Designing a minibinder against Robiginitomaculum dihydroorotate dehydrogenase

The target was dihydroorotate dehydrogenase from Robiginitomaculum sp., possibly just one domain of it, and the binder was an 88-residue miniprotein.

Target sequence: MDDVIYRLMDQQSWLEAKRTGMFSGSADDKRDGFIHFSTAATVRETARRYYADIPDLMLISVAVKDIEGHLKWEPSRGGVLFPHLYAPLSVSSIQTEQLLDRLENGHNFGPQIP

Starting binder: GLEERKRELEEKMREIKEKYKPVGLDPKEFDKWFAEMVKKMPLFDLDDEAWAYVRRMVRKAKSPEEAAAWIEYGKLAMGLAEVLKALQ

Modelled complex:
Amino acid sequence: MDDVIYRLMDQQSWLEAKRTGMFSGSADDKRDGFIHFSTAATVRETARRYYADIPDLMLISVAVKDIEGHLKWEPSRGGVLFPHLYAPLSVSSIQTEQLLDRLENGHNFGPQIP
Amino acid sequence: GLEERKRELEEKMREIKEKYKPVGLDPKEFDKWFAEMVKKMPLFDLDDEAWAYVRRMVRKAKSPEEAAAWIEYGKLAMGLAEVLKALQ
């Protein structure tokens, strides 16, 4: 059972969210009607698949208990349940934020994800 | 081979649709669109669209068994897309 979930975004988008206090979603999130999150098991693949060309990539974590009232676990790639947030994300709700180092072969997540 | 795998996937997908025919929706609407788009789109875009469809069906499912069947349908659809691209 996942206690913490993760969101990737470019640094500029995160800085703008911090200025306003809310992250309302990327263009893809708005098209789909929810904010996409990843789990510890899926976030590295998400970065490789969708964010490989983003040099300044932020990794944001949120405790599931802090947003569970609007969170749904729904099927996505591979038939795996992914966490989808059906509300804007309040910046005051985040647990951690980290700028990932860009390496030659991808982004460096370090030891923080279990 | 690939033609046999294609037939197997198509048959399994048809069985799910026949068993769980959705009320008020054309059950072949996704299949018609999907068959056309396999020749036009990369697998990444098809994957996103297939799982959006599956999520809509799972939300309407009347039992956990039906929800699981629609998730299996999504896996079958992506397997079929891979086979069809390999046959091109």

The target's site included helical residues Glu45, Arg48, Arg49 and Tyr50, a stretch from Glu74 to Gly79, and Phe34 and His84. The binder faced it mainly with helix 3, with some help from helix 4. All structures here were modeled, so every binding effect is a prediction, not a measurement. Each design was made from, and compared with, the best so far, called the incumbent.

Design 1, the F44M and K75Y variant, was predicted to be far less able to bind. Binder Phe44 had rested against target Arg49, while binder Lys75 had grazed target Gly78 and Gly79. The variant could not be placed reliably, so it was unclear whether the lost ring or the added one mattered more.

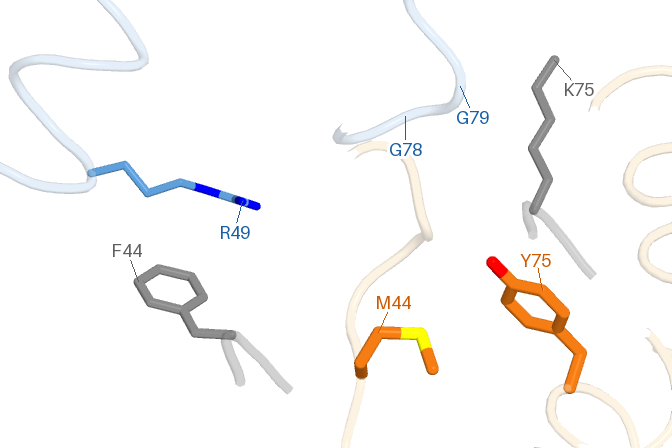
F44M and K75Y laid onto the incumbent's pose near target Arg49, Gly78 and Gly79, with old side chains gray, new ones orange and target residues blue. In every panel, a dashed line is a polar contact in that particular model; the text goes by what most predictions agree on, which may be fewer bonds.

Design 2, V58L with A68E, came out with a loss in predicted affinity. The larger Leu58 made fuller contact with target Pro75, and position 68 stayed off the interface. However, binder Ile71 lost target Pro75 and Gly79, and binder Asp47 traded its salt bridge to target Arg49 for contacts with Arg77 and Gly78. Those losses may have outweighed the local gain.

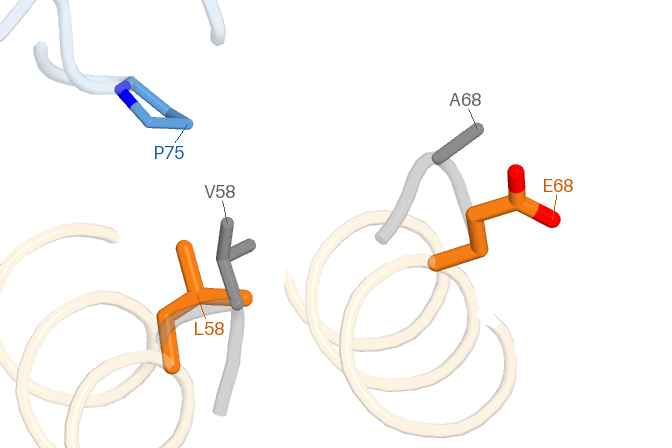
V58L and A68E, with target Pro75.

In design 3, modeled binding after D48N and K75Q was much weaker. Binder Asp48 had hydrogen-bonded to target Tyr50, and Lys75 had only skimmed the target's glycines. Both changes kept a polar group but removed a charge. With no dependable pose, the effect could not be assigned to either.

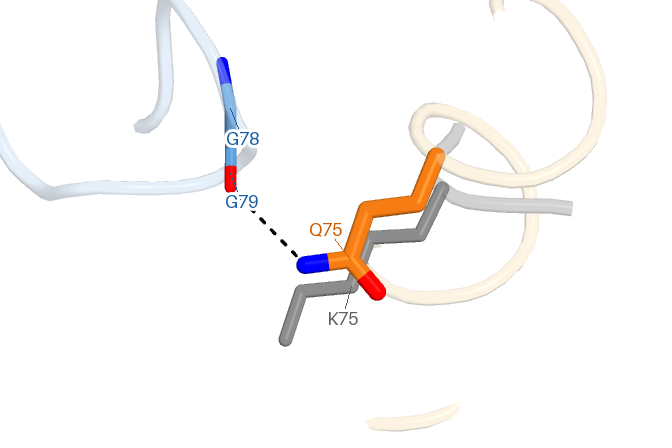
K75Q beside target Gly78 and Gly79.

Design 4 examined F44M and R55W, and expected binding was greatly diminished. Besides Phe44's contact with target Arg49, this put at stake binder Arg55, which lay against target Glu74, Pro75 and His84 and hydrogen-bonded to the Pro75 backbone. No clear pose emerged. A rigid indole would probably struggle to copy arginine's reach and hydrogen bonding.

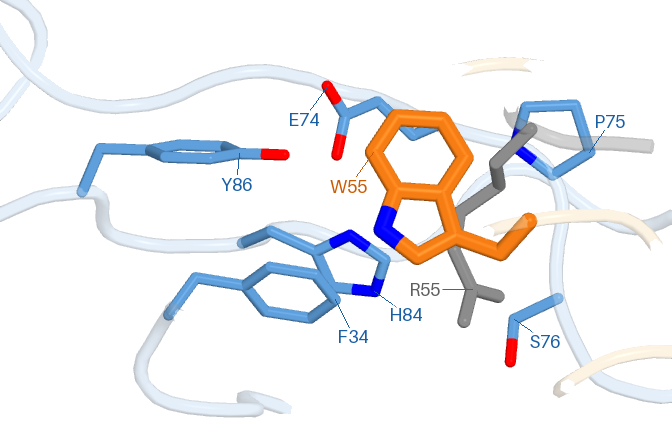
R55W among target Phe34, Glu74, Pro75, Ser76, His84 and Tyr86.

In design 5, E10K and D47E made predicted binding stronger, and both were carried forward. Binder Asp47 had only bridged to target Arg49. Glu47, one methylene longer, kept that bridge while also touching target Arg77 and hydrogen-bonding to the Gly78 backbone. Binder Lys75 settled against target Gly79, though binder Trp51 lost Gly78 and Ile71 lost Gly79. Position 10 stayed clear of the target, making the longer acid the likelier, though unproven, cause.

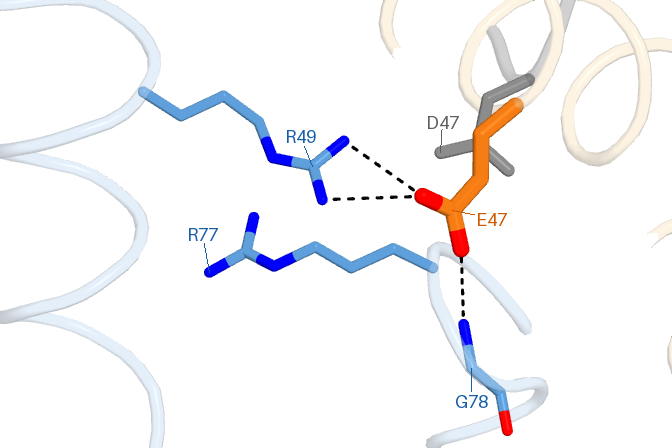
D47E with target Arg49, Arg77 and Gly78.

Design 6, with E47H and D48L, was computed to leave the binder far less able to bind. In the incumbent, both acids formed salt bridges with target Arg49, and Asp48 also engaged target Tyr50. The variant had no convincing placement, plausibly because neither histidine nor leucine could offer that arginine a negative charge.

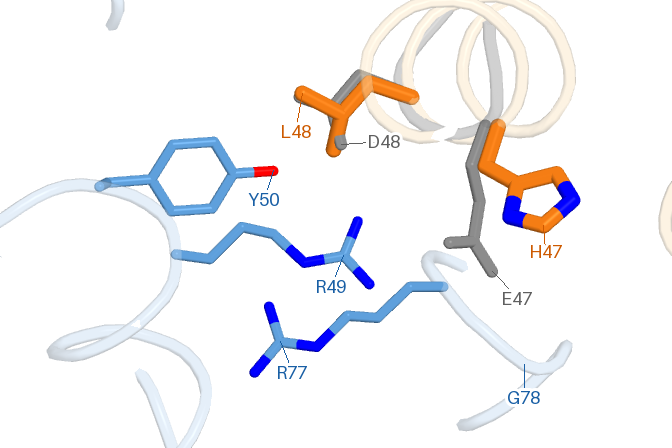
E47H and D48L laid onto the incumbent's pose, with target Arg49, Tyr50, Arg77 and Gly78.

Design 7, A77M with G79A, gave a gain in predicted affinity and became the incumbent. Neither of these helix 4 positions held a steady target contact before or after. Elsewhere, binder Trp51 gained a hydrogen bond to the target's Ser76 backbone, while binder Lys75 eased away from target Gly79. Alanine suits helices better than glycine, so a steadier binder was one possibility, but the contacts did not show how the benefit arose.

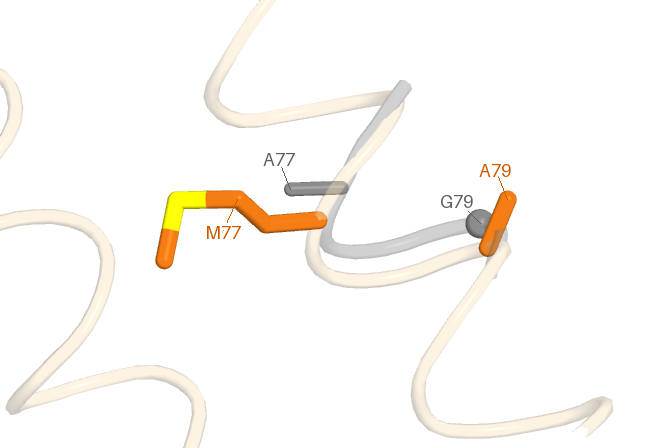
A77M and G79A, with no target residue close enough to be drawn.

In design 8, computed binding after F44E and D48F was much weaker. Position 44 moved from target Arg49 to Tyr50. Binder Asp48 had lain against Tyr50 and hydrogen-bonded to it, whereas Phe48 met target Asp32 instead, and binder Trp51 lost target Arg77. A bulky ring with no hydrogen-bonding group may have pushed this end of the helix out of position.

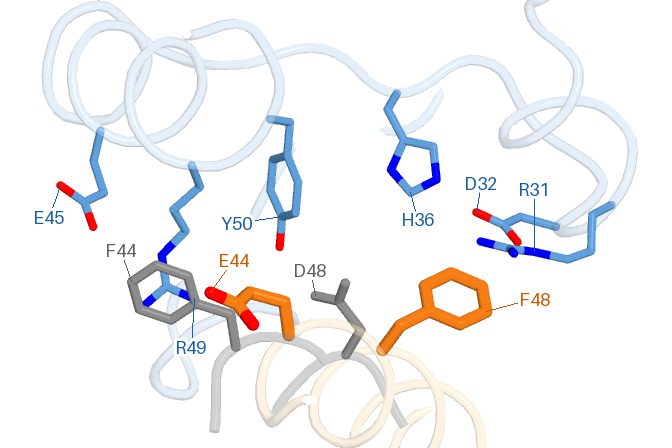
D48F and F44E with target Arg31, Asp32, His36, Glu45, Arg49 and Tyr50.

Design 9 tested P42S and D48F, and modeled binding fell sharply. Loop position 42 had no steady target contact either way. Phe48 lay against target His36 and Tyr50 but lacked aspartate's hydrogen bond. Binder Phe44 and Glu47 picked up Tyr50, and Trp51 picked up target Gly78, yet Glu47 and Trp51 both lost their hydrogen bonds to the target backbone. The new contacts apparently did not compensate.

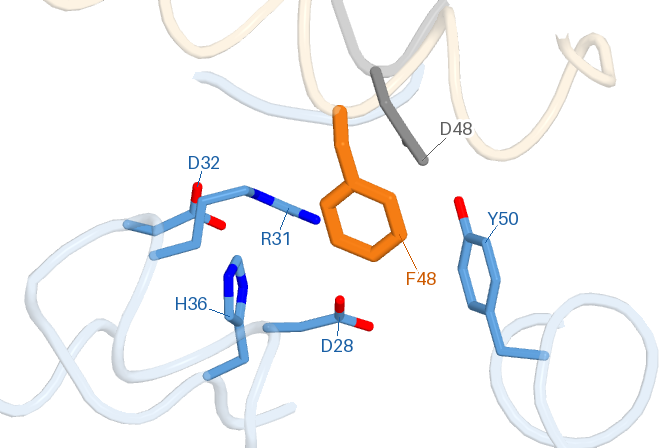
D48F with target Asp28, Arg31, Asp32, His36 and Tyr50.

In design 10, D48F and V58L made expected binding far weaker. Leu58 again improved on valine's light contact with target Pro75. Phe48, however, left target Tyr50 for Asp28 and His36, and binder Trp51 lost its bond to target Ser76. The ring's shifting partners suggested that it had no well-fitting pocket.

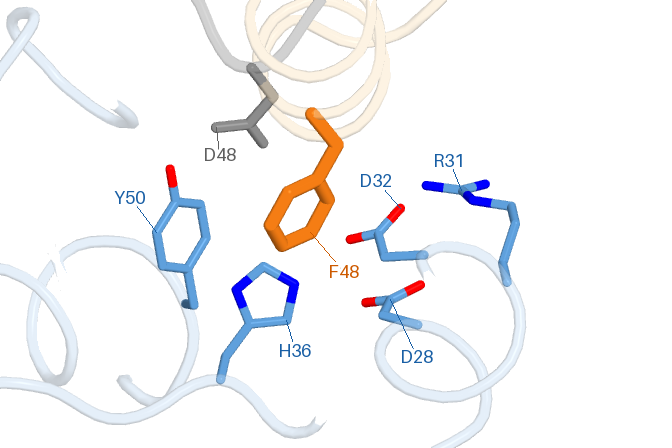
D48F near target Asp28, Arg31, Asp32, His36 and Tyr50.

Design 11, the E47Y and R59N variant, was predicted to be much less able to bind. Binder Glu47 had linked target Arg49, Arg77 and Gly78, while binder Arg59 had formed a salt bridge with target Glu74 and a hydrogen bond with Tyr86. No reliable pose was found, perhaps because charge pairs at both ends of the site went at once.

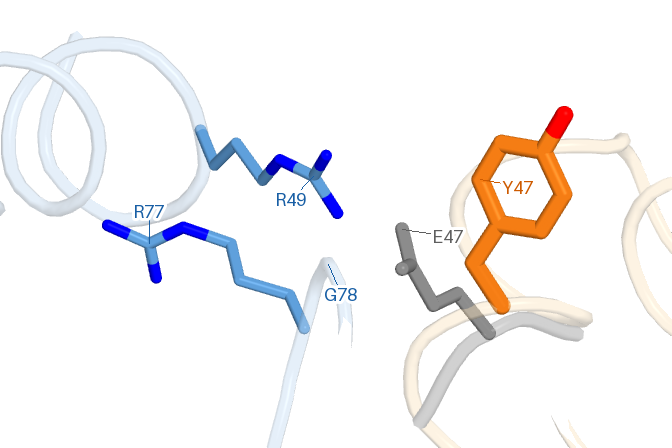
E47Y laid onto the incumbent's pose, with target Arg49, Arg77 and Gly78.

Design 12, R55M with R59E, showed a large loss in computed affinity. Both binder arginines had contacted target Glu74. Methionine could not donate Arg55's hydrogen bond to the target's Pro75 backbone, and Glu59 would bring a negative charge toward Glu74. These were chemical inferences, since the model could not settle on a placement.

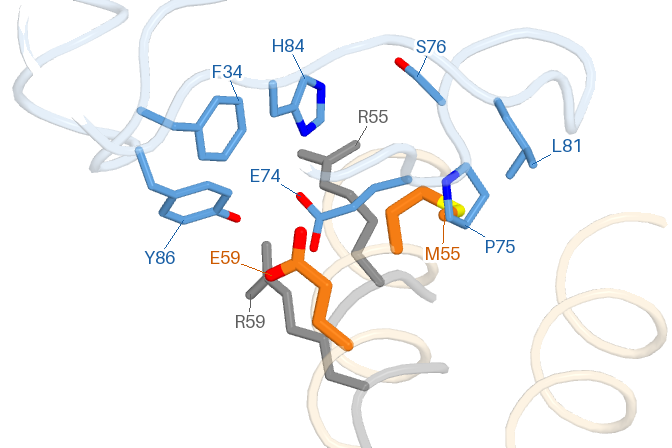
R55M and R59E with target Phe34, Glu74, Pro75, Ser76, Leu81, His84 and Tyr86.

In design 13, predicted binding after E47Y and R59S was far weaker. As in design 11, the binder gave up its charged partners for target Arg49 and Glu74 at these positions, and no trustworthy pose resulted. Serine, shorter still than asparagine, seemed no better a substitute for arginine, although the shared Tyr47 could have masked any difference.

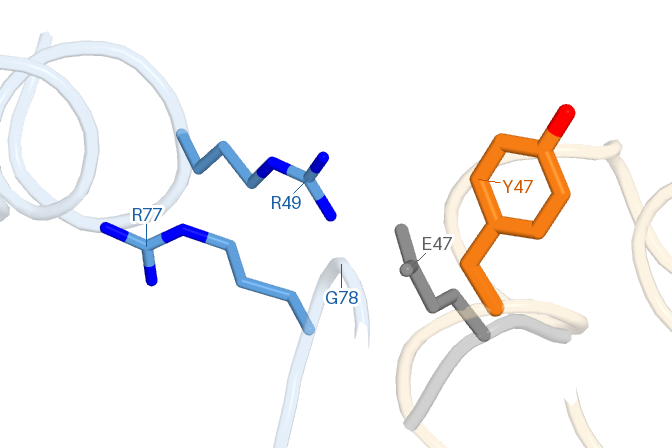
E47Y beside target Arg49, Arg77 and Gly78.

Design 14 examined V54T and R59N, and modeled binding was heavily reduced. Binder Val54 had brushed target Pro75, whereas Thr54 made no steady contact. Asn59 hydrogen-bonded to target Glu74, but the salt bridge and the bond to target Tyr86 were gone. With Glu47 left intact, this suggested that a neutral amide could not replace Arg59, though the more polar Thr54 may have contributed.

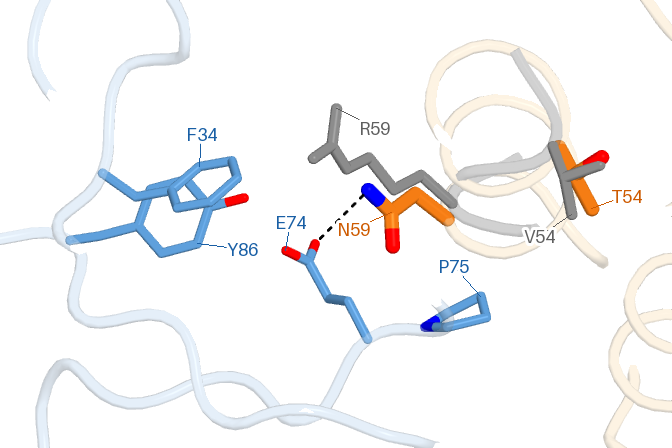
R59N and V54T with target Phe34, Glu74, Pro75 and Tyr86.

In design 15, R59E and K75N made expected binding much weaker. Binder Lys75 had been marginal at target Gly78 and Gly79, while Arg59 had held target Glu74 and Tyr86. The pose became too uncertain to read. Reversing the charge opposite Glu74 looked the more probable culprit.

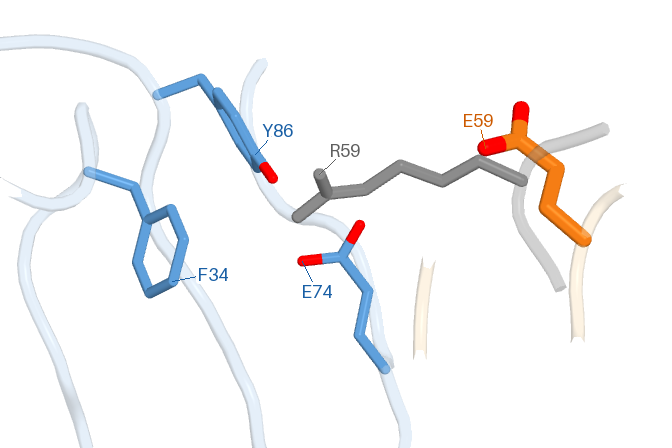
R59E with target Phe34, Glu74 and Tyr86.

Design 16, with F44E and K75N, was computed to leave the binder less able to bind. Glu44 kept phenylalanine's contact with target Arg49 and added salt bridges to Arg48 and Arg49, but sat near the like charge of target Glu45. Asn75 skimmed the target's glycines as lysine had, and binder Trp51 lost its bond to target Ser76. Extra salt bridges were evidently no guarantee of improvement.

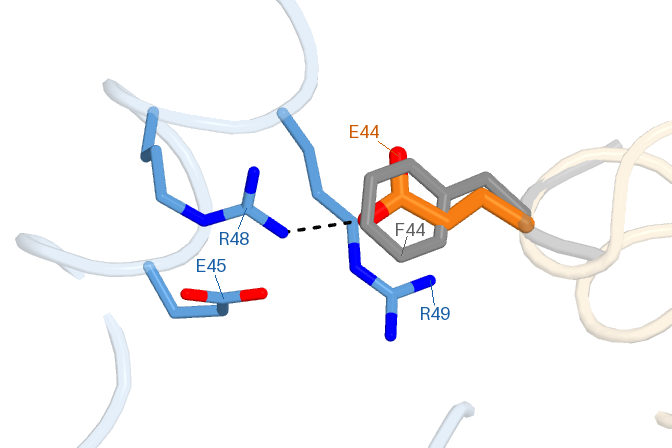
F44E with target Glu45, Arg48 and Arg49.

Design 17, F44D with E47D, brought a large loss in predicted affinity. Asp44 added a salt bridge to the existing contact with target Arg49. Asp47 kept target Arg49 and Arg77 but lost the Gly78 backbone, and binder Trp51 lost the Ser76 backbone. The shorter acids seemed able to pair charges without preserving those hydrogen bonds.

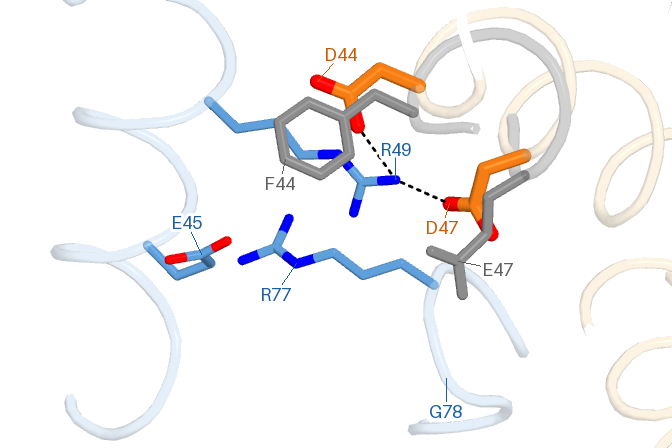
E47D and F44D with target Glu45, Arg49, Arg77 and Gly78.

In design 18, modeled binding after F44E and L84E was stronger, and this became the incumbent. Where Phe44 had simply leaned on target Arg49, Glu44 again also bridged to Arg48 and Arg49, despite nearby Glu45. Position 84 had no steady target contact before or after. Unlike in design 16, the binder kept Lys75 and Trp51's bond to target Ser76. Glu44's value may therefore have depended on its context, or Glu84 may have helped indirectly.

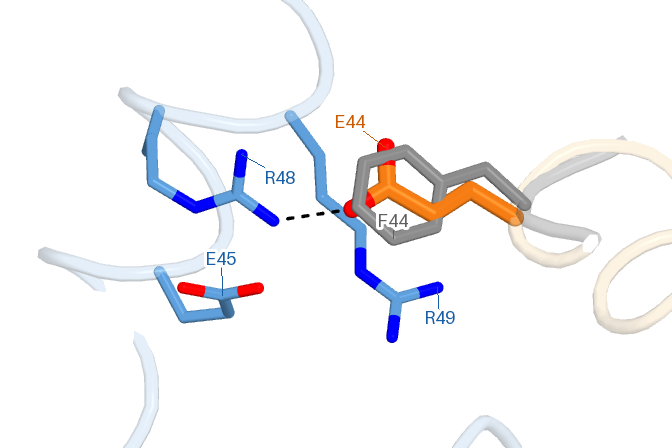
F44E alongside target Glu45, Arg48 and Arg49.

Design 19 tested G1M and D48F, and predicted binding was greatly diminished. The binder's first residue stayed off the target. Phe48 abandoned target Tyr50 for Arg31 and Asp32, and binder Glu44 lost its bridge to target Arg48 and its packing on Arg49, while moving away from Glu45. Binder Arg55 gained target Phe34, apparently too little to offset another disturbance around position 48.

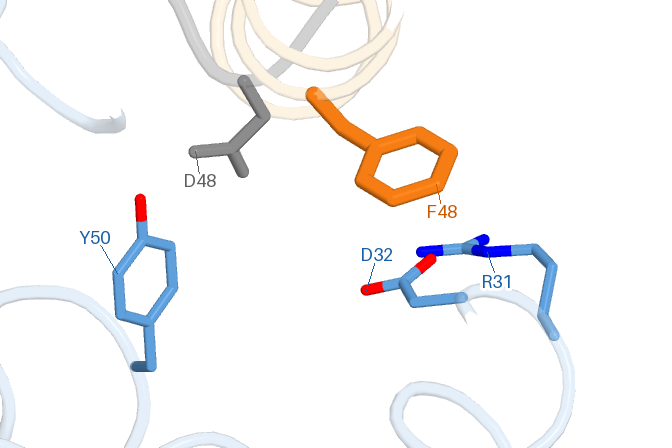
D48F with target Arg31, Asp32 and Tyr50.

The best overall was design 18, carrying E10K, F44E, D47E, A77M, G79A and L84E. It was predicted to bind far better than the starting binder, with a confidently modeled interface. Because the changes came in pairs, their individual contributions remained unresolved.

Final binder: GLEERKRELKEKMREIKEKYKPVGLDPKEFDKWFAEMVKKMPLEDLEDEAWAYVRRMVRKAKSPEEAAAWIEYGKLMMALAEVEKALQ

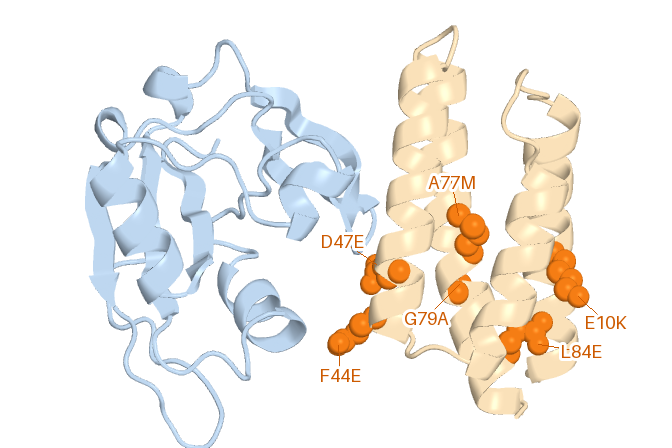
The final complex, with the target pale blue, the binder pale orange and side chains that differ from the start as orange spheres.

The predictions favored a binder whose helix 3 presented acids to the target's Arg48, Arg49 and Tyr50 patch. Glutamate at 47 had the length to reach both Arg49 and the Gly78 backbone. Aspartate at 48 hydrogen-bonded to Tyr50, and every design replacing it fared far worse. Glutamate at 44 could span both arginines, but appeared in only one improved design.

Further along, the models favored binder Trp51, never itself changed, lying across target Pro75, Ser76, Arg77 and Gly79 and bonding to the Ser76 backbone. They also favored binder Arg55 against target Glu74, Pro75 and His84, with binder Ile71 adding hydrophobic contact at Pro75. Arg59 seemed worth keeping opposite target Glu74, since every design replacing it did far worse, although it was not among the final model's main contacts. Designs replacing Lys75 also all fell behind, despite its marginal contact.

The things to avoid, on these predictions, were aromatic side chains at 47 or 48, loss of positive charge at 55 or 59, and new contacts gained at the expense of hydrogen bonds to the target's Ser76 and Gly78 backbone.